The target is a putative glycosyl transferase from Lactobacillales, possibly just one domain of it.

Target sequence: MIFVTVGTHEQQFDRLIKEVDRLKEENLIQEEVFIQTGYSNYVPKYCKWEKIISYEKMNQFIEESDTIVTHGGPATFMAIIAKGKTPIVVPRQKKFGEHVNDHQMNFCSKISSEGYELSLINDISELQYSLKQEKKTKFYSNNANFLKQLSKIIEDLIV

Starting minibinder: MSKEEVIDLLERLLEKLERGGRISREEAEEVNRRFREFVREREGQEEGDIEEFLIDIAGDILYFLASGDQPEEERRLMIEVLRFILEKLRS

The two are predicted to dock like this:
Amino acid sequence: MIFVTVGTHEQQFDRLIKEVDRLKEENLIQEEVFIQTGYSNYVPKYCKWEKIISYEKMNQFIEESDTIVTHGGPATFMAIIAKGKTPIVVPRQKKFGEHVNDHQMNFCSKISSEGYELSLINDISELQYSLKQEKKTKFYSNNANFLKQLSKIIEDLIV
Amino acid sequence: MSKEEVIDLLERLLEKLERGGRISREEAEEVNRRFREFVREREGQEEGDIEEFLIDIAGDILYFLASGDQPEEERRLMIEVLRFILEKLRS
């Protein structure tokens, strides 16, 4: 199963949702897909979806899914790492009207540079190939190690 | 909501958490609503970008803490990150 989450930000993330739905429509992905769509305008036609899900349901989807695609919010990233998984991350970008700033993109780039394994995608056309790659092994670090480093990561990004 | 009001709110929650208290899901939801209003009022300002980044992370951590499922070490570390964010908001 593939779980896709765009978070709960007020801005749309149609760029990600449309691409996932297109890949399903064209049979370029065969797995069952569930999309948490948030406040996005596009309504999936070929994937299961809900706008908002509980934290318990999000944790369940993260545990049950072989592949997780996320918008790159720190909370969602923490939940995925806590389950020992490597996400595909599509950060929200200001230029597409997906966020008021590029903080998600900058955060995800910093996380990647610190050696946490993730598949970072800024160009949505790359998503198809990332979904076909072999899954990466579990991170060395657990959630506690990530949390110990999180304050330093934040400080580096606001300086 | 003023920056000082956001700081006071976060500090009250932190003091509760540091004493071993818990926040409810309803508390976390209300706090995050207030944080979003604060951020929206400052949209497009340069200092608002840093404040938004810090507030987004703080709000997310508060949702995690409201779930109550964390091992004690992770709970303590999340509280430490919140304290760090509060200090950065004050400076």

All structures and outcomes here are computed, and none has been checked by experiment.

What does I50→L/L54→W/F64→L/E74→R do to the starting binder? I50 rests against the target's I158, L54 grazes I154 and I158, F64 covers A75 and A79, and E74 hydrogen-bonds to N143 beside L147. The design underperforms in silico. It has no reliable predicted placement, and no single mutation can be blamed. The starting binder remains the template, the best design so far.

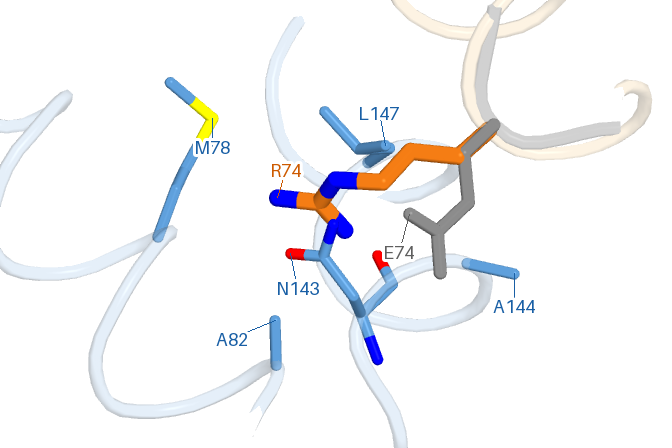
E74→R, overlaid on the earlier pose near the target's N143, A144 and L147, with the old side chain gray, the new one orange and target residues blue. In every panel, a dashed line is a polar contact in that particular model; the description keeps to bonds found in a majority of the models.

How about D49→Y? This helix 3 aspartate hydrogen-bonds through its backbone to the target's H103. Predicted binding is about the same. Tyrosine leans against H103 instead, apparently an even trade, and the template stays.

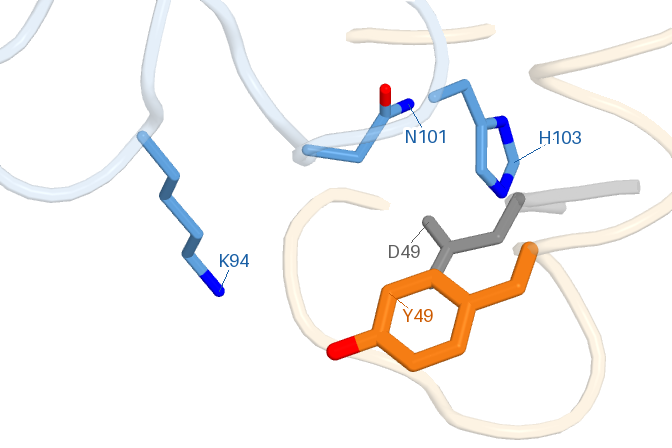
D49→Y near the target's K94, N101 and H103.

What happens with Q70→V, in the loop between the binder's helices 3 and 4? The glutamine has no lasting contact with the target. This design is predicted to bind better and becomes the template. Valine sits against the target's Y55, while the binder's S67 and D69 gain hydrogen bonds to the backbone of Y55 and E56. Although some contacts with the target's E10 and V100 are lost, a small nonpolar side chain probably helps settle the loop onto the aromatic ring.

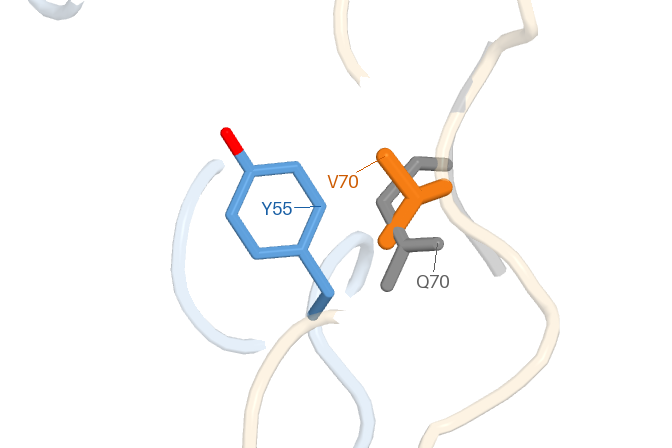
Q70→V beside the target's Y55, with the old binder overlaid on the new pose.

Does K88→R matter? In this template, the helix 4 lysine lies against the target's I158. The design underperforms in silico and is dropped. Arginine still touches I158, so the local contacts explain little, though the binder's D69 and P71 lose contacts with the target's E56 and Y55.

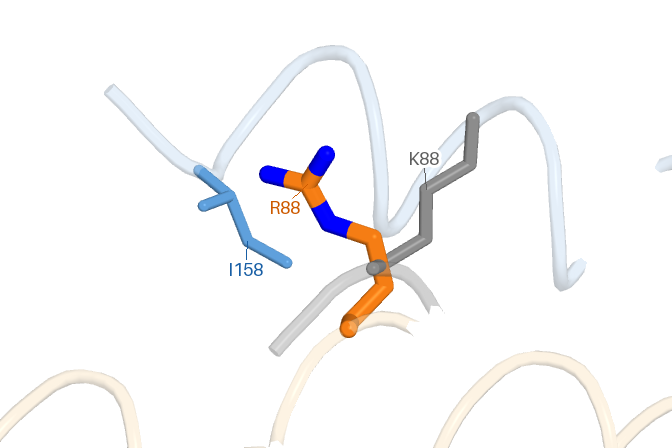
K88→R next to the target's I158.

What about reversing a charge with E52→R? The binder's glutamate, in helix 3, hydrogen-bonds to the target's N101. Predicted binding is worse, and the template is unchanged. Arginine cannot accept a hydrogen bond as glutamate does, but the modelled complex is too uncertain to confirm that explanation.

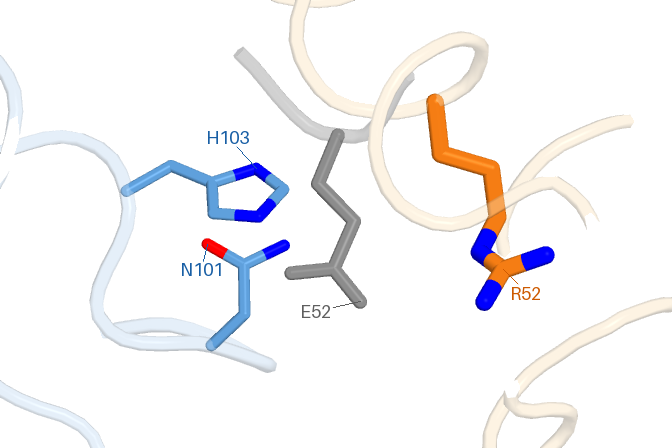
E52→R near the target's N101 and H103.

How does a larger ring fare in F64→W? The helix 3 phenylalanine now nestles against the target's Y55, M58 and A75. The design outperforms the template in silico by a wide margin and replaces it. Tryptophan meets the same residues, probably filling this largely nonpolar patch more completely. The binder's D56 also gains contact with the target's P74, and Y63 hydrogen-bonds to the target's Y39.

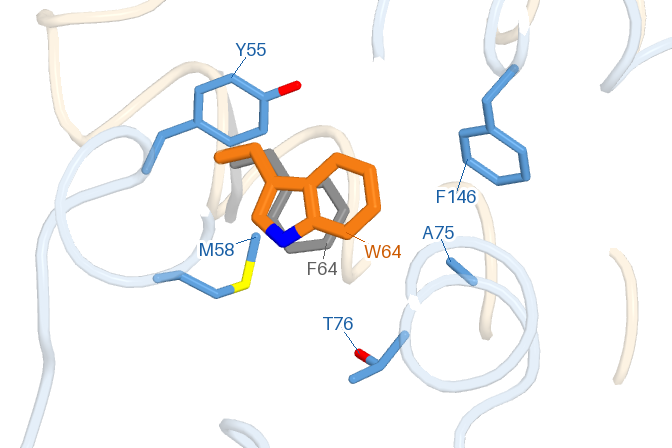
F64→W among the target's Y55, M58, A75, T76 and F146.

What does removing a hydroxyl with Y63→F do? Besides bonding to the target's Y39, this tyrosine touches T8. The prediction hardly moves, so the template keeps Y63. Phenylalanine retains the T8 contact without the hydrogen bond, suggesting that the hydroxyl adds little.

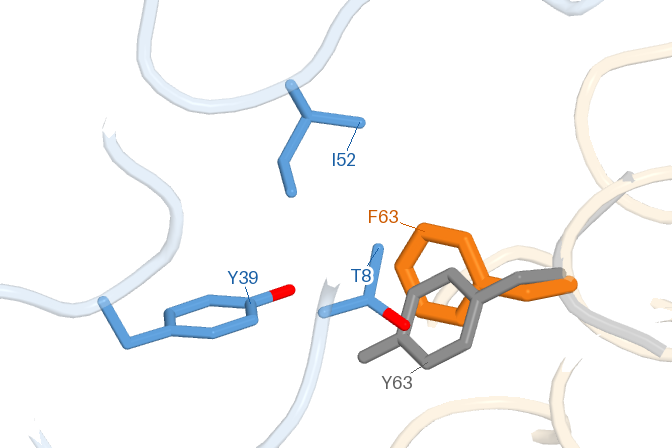
Y63→F with the target's T8, Y39 and I52.

And F53→E? The binder's F53, in helix 3, sits in a hydrophobic pocket formed by the target's P74, M78, F107, I154, L157 and I158. The design is predicted to bind worse and is set aside. Glutamate hydrogen-bonds to H103 but loses M78, I154 and L157. The new bond probably cannot repay the cost of replacing a ring with a charge in such greasy surroundings.

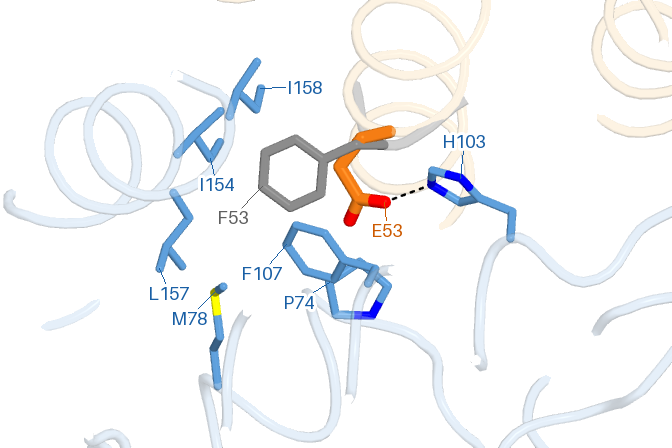
F53→E amid the target's P74, M78, H103, F107, I154, L157 and I158.

What comes of E29→L/V39→G/D60→T/I61→L? In helix 2, E29 hydrogen-bonds to the target's Y39, and V39 brushes V100 and N101. In helix 3, D60 touches the target's A75, and I61 just reaches L150. The combination outperforms in silico, and the whole set enters the template. L29 lies against the target's Y39, T60 stays on A75, and G39 and L61 make only glancing contacts. The binder's W64 now also reaches the target's T76. Shedding charge beside nonpolar surfaces may help, but this design cannot separate the mutations' effects.

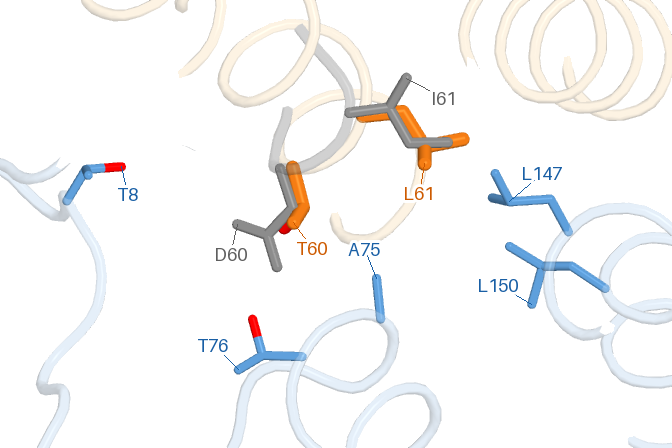
D60→T/I61→L near the target's A75, T76, L147 and L150.

How does R40→M/F53→S/D69→M/E73→A compare? R40 touches the target's V100, and F53 fills the hydrophobic pocket. D69 hydrogen-bonds to the target's S54 and the backbone of Y55 and E56, while E73 touches A144 and forms a salt bridge with K148. Predicted binding is far worse, and none of these is kept. M40 holds on to V100, but S53 gives up most of the pocket, touching F107 and bonding to H103. M69 only skims Y55, and A73 loses steady contact. The emptied pocket and lost loop bonds are plausible causes, though their shares are unknown.

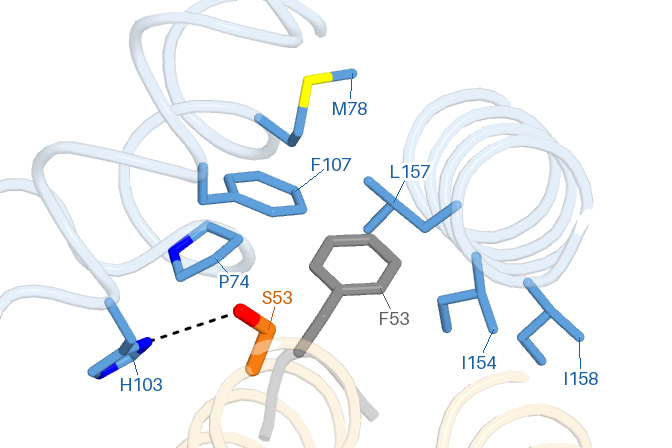
F53→S facing the target's pocket around P74, M78, F107 and I154.

What does D49→Y do in the current template? Here the aspartate only grazes the target's H103. Again the design performs about the same in silico, and D49 stays. Tyrosine reaches the target's N106 and F107, but the binder's F53 loses contact with M78 and I154, which may offset the gain.

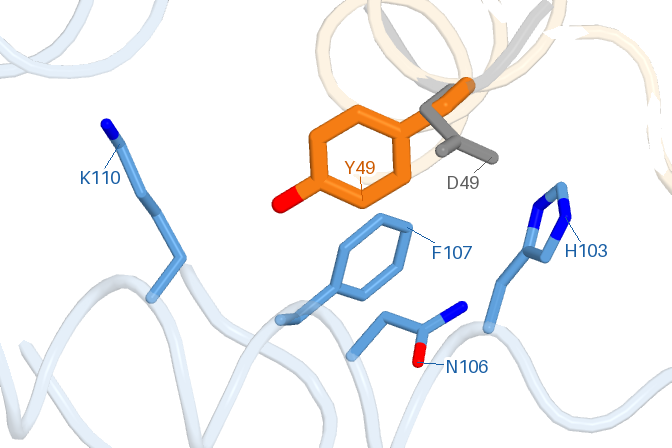
D49→Y near the target's H103, N106, F107 and K110.

What if the loop loses a charge through D69→N? The aspartate bonds to the target's S54 and nearby backbone, yet sits close to the similarly charged E56. This design is predicted to bind worse and is not kept. Asparagine bonds to E56 but loses the other hydrogen bonds, and the binder's P71 leaves Y55. A carboxylate is a good acceptor for backbone NH groups, which likely outweighs the repulsion.

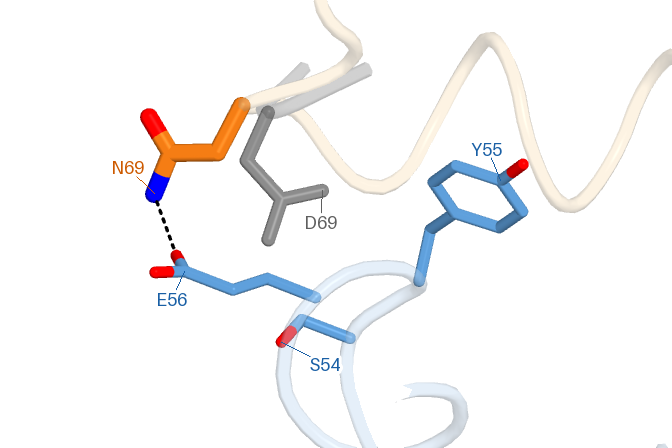
D69→N beside the target's S54, Y55 and E56.

Does shortening a side chain with E73→D make a difference? This helix 4 glutamate touches the target's A144 and pairs with K148. The design ties with the template in silico, so E73 remains. Aspartate loses the salt bridge and only brushes A144, suggesting that these contacts contribute little.

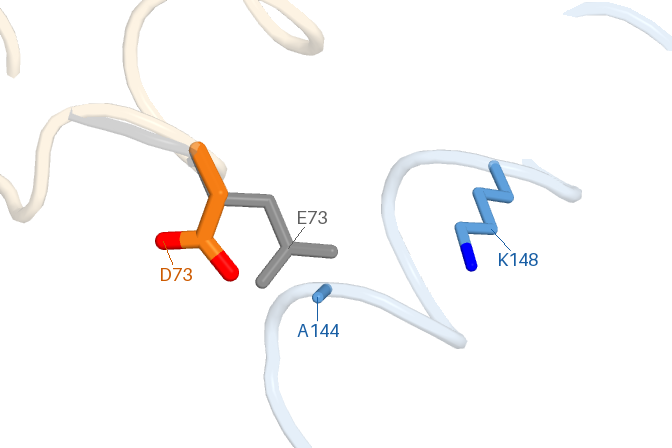
E73→D near the target's A144 and K148.

What about its neighbour, with E74→K? The binder's E74 hydrogen-bonds to the target's Y55 and N143 and lies along A144 and L147. The mutation underperforms in silico and is discarded. Lysine keeps a contact with Y55 but loses the hydrogen bonds, and it approaches the target's positive K83. Both the missing bonds and the repulsion probably count against it.

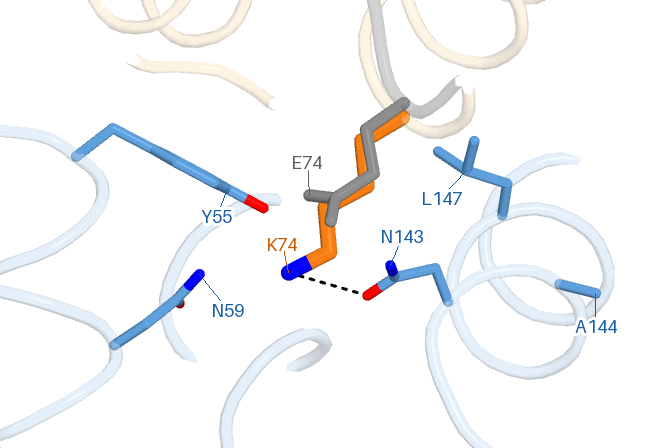
E74→K with the target's Y55, N143, A144 and L147.

How does K88→R behave in this background? The lysine now forms a salt bridge with the target's E155 as well as touching I158. This time predicted binding is essentially unchanged, and K88 stays. Arginine loses the bridge and only grazes I158, so the bridge seems dispensable. The earlier penalty may have depended on that template.

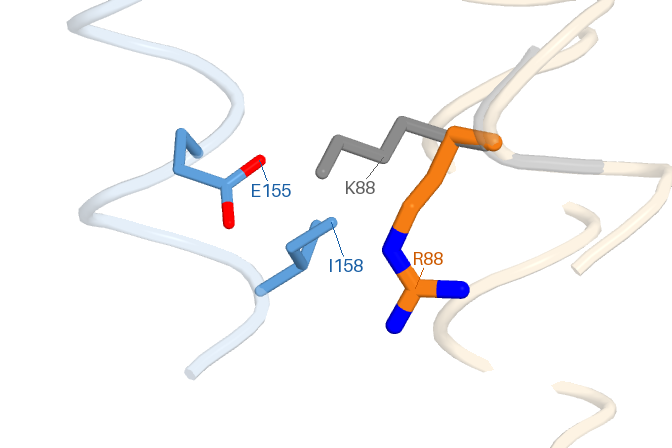
K88→R by the target's E155 and I158.

What does trimming a side chain with E74→A reveal? The glutamate links the target's Y55 and N143 while contacting A144 and L147. The design is predicted to bind far worse, leaving the template as it is. Alanine scarcely reaches Y55 and N143. Since it brings no positive charge, losing glutamate's bonds and packing appears costly in itself.

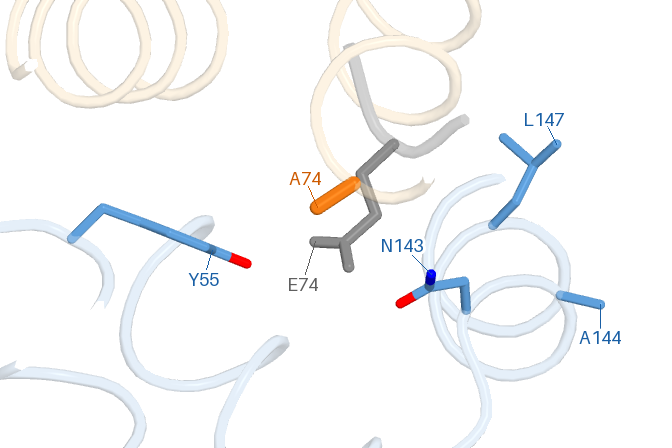
E74→A near the target's Y55, N143, A144 and L147.

And reverting one position with T60→D? The binder's threonine rests on the target's A75. The reversion underperforms in silico, so T60 is retained. Aspartate touches A75 too, but its charge probably suits that nonpolar surface less well. This suggests that D60→T supplied at least part of the earlier combined gain.

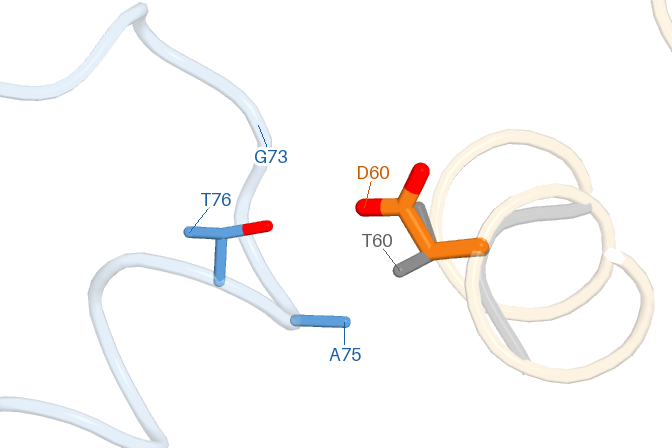
T60→D beside the target's G73, A75 and T76.

The best design overall carries E29→L/V39→G/D60→T/I61→L/F64→W/Q70→V. It is predicted to bind far better than the starting binder, with a confidently modelled interface.

Final sequence: MSKEEVIDLLERLLEKLERGGRISREEALEVNRRFREFGREREGQEEGDIEEFLIDIAGTLLYWLASGDVPEEERRLMIEVLRFILEKLRS

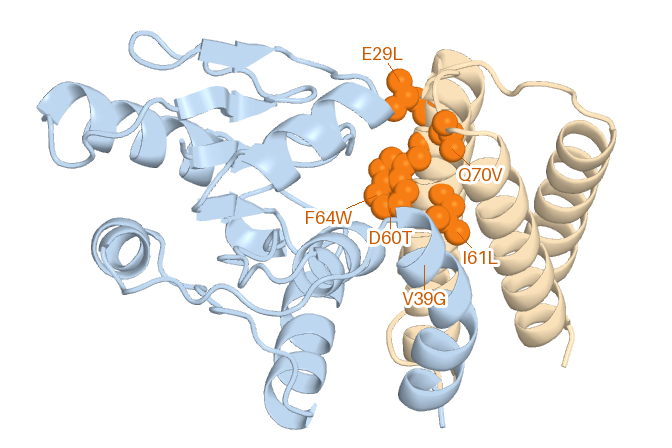
The final complex, with the target pale blue, the binder pale orange and side chains that differ from the start shown as orange spheres.

The predictions favor a binder that covers this target's nonpolar patches: phenylalanine at binder position 53 for the pocket around the target's F107 and I154, tryptophan at 64 against Y55 and M58, valine at 70 on Y55, and uncharged threonine at 60 over A75. They also favor well-placed carboxylates, with the binder's D69 bonding to the target's S54 and nearby backbone, E74 linking Y55 and N143, and, less certainly, E52 meeting N101.

Binder positions 49, 63 and 73 tolerate the substitutions tried, while arginine at 88 offers no predicted gain. The changes the predictions disfavor are a polar side chain at 53, aspartate at 60, a positive charge at 52 or 74, and loss of the carboxylate at 69 or 74.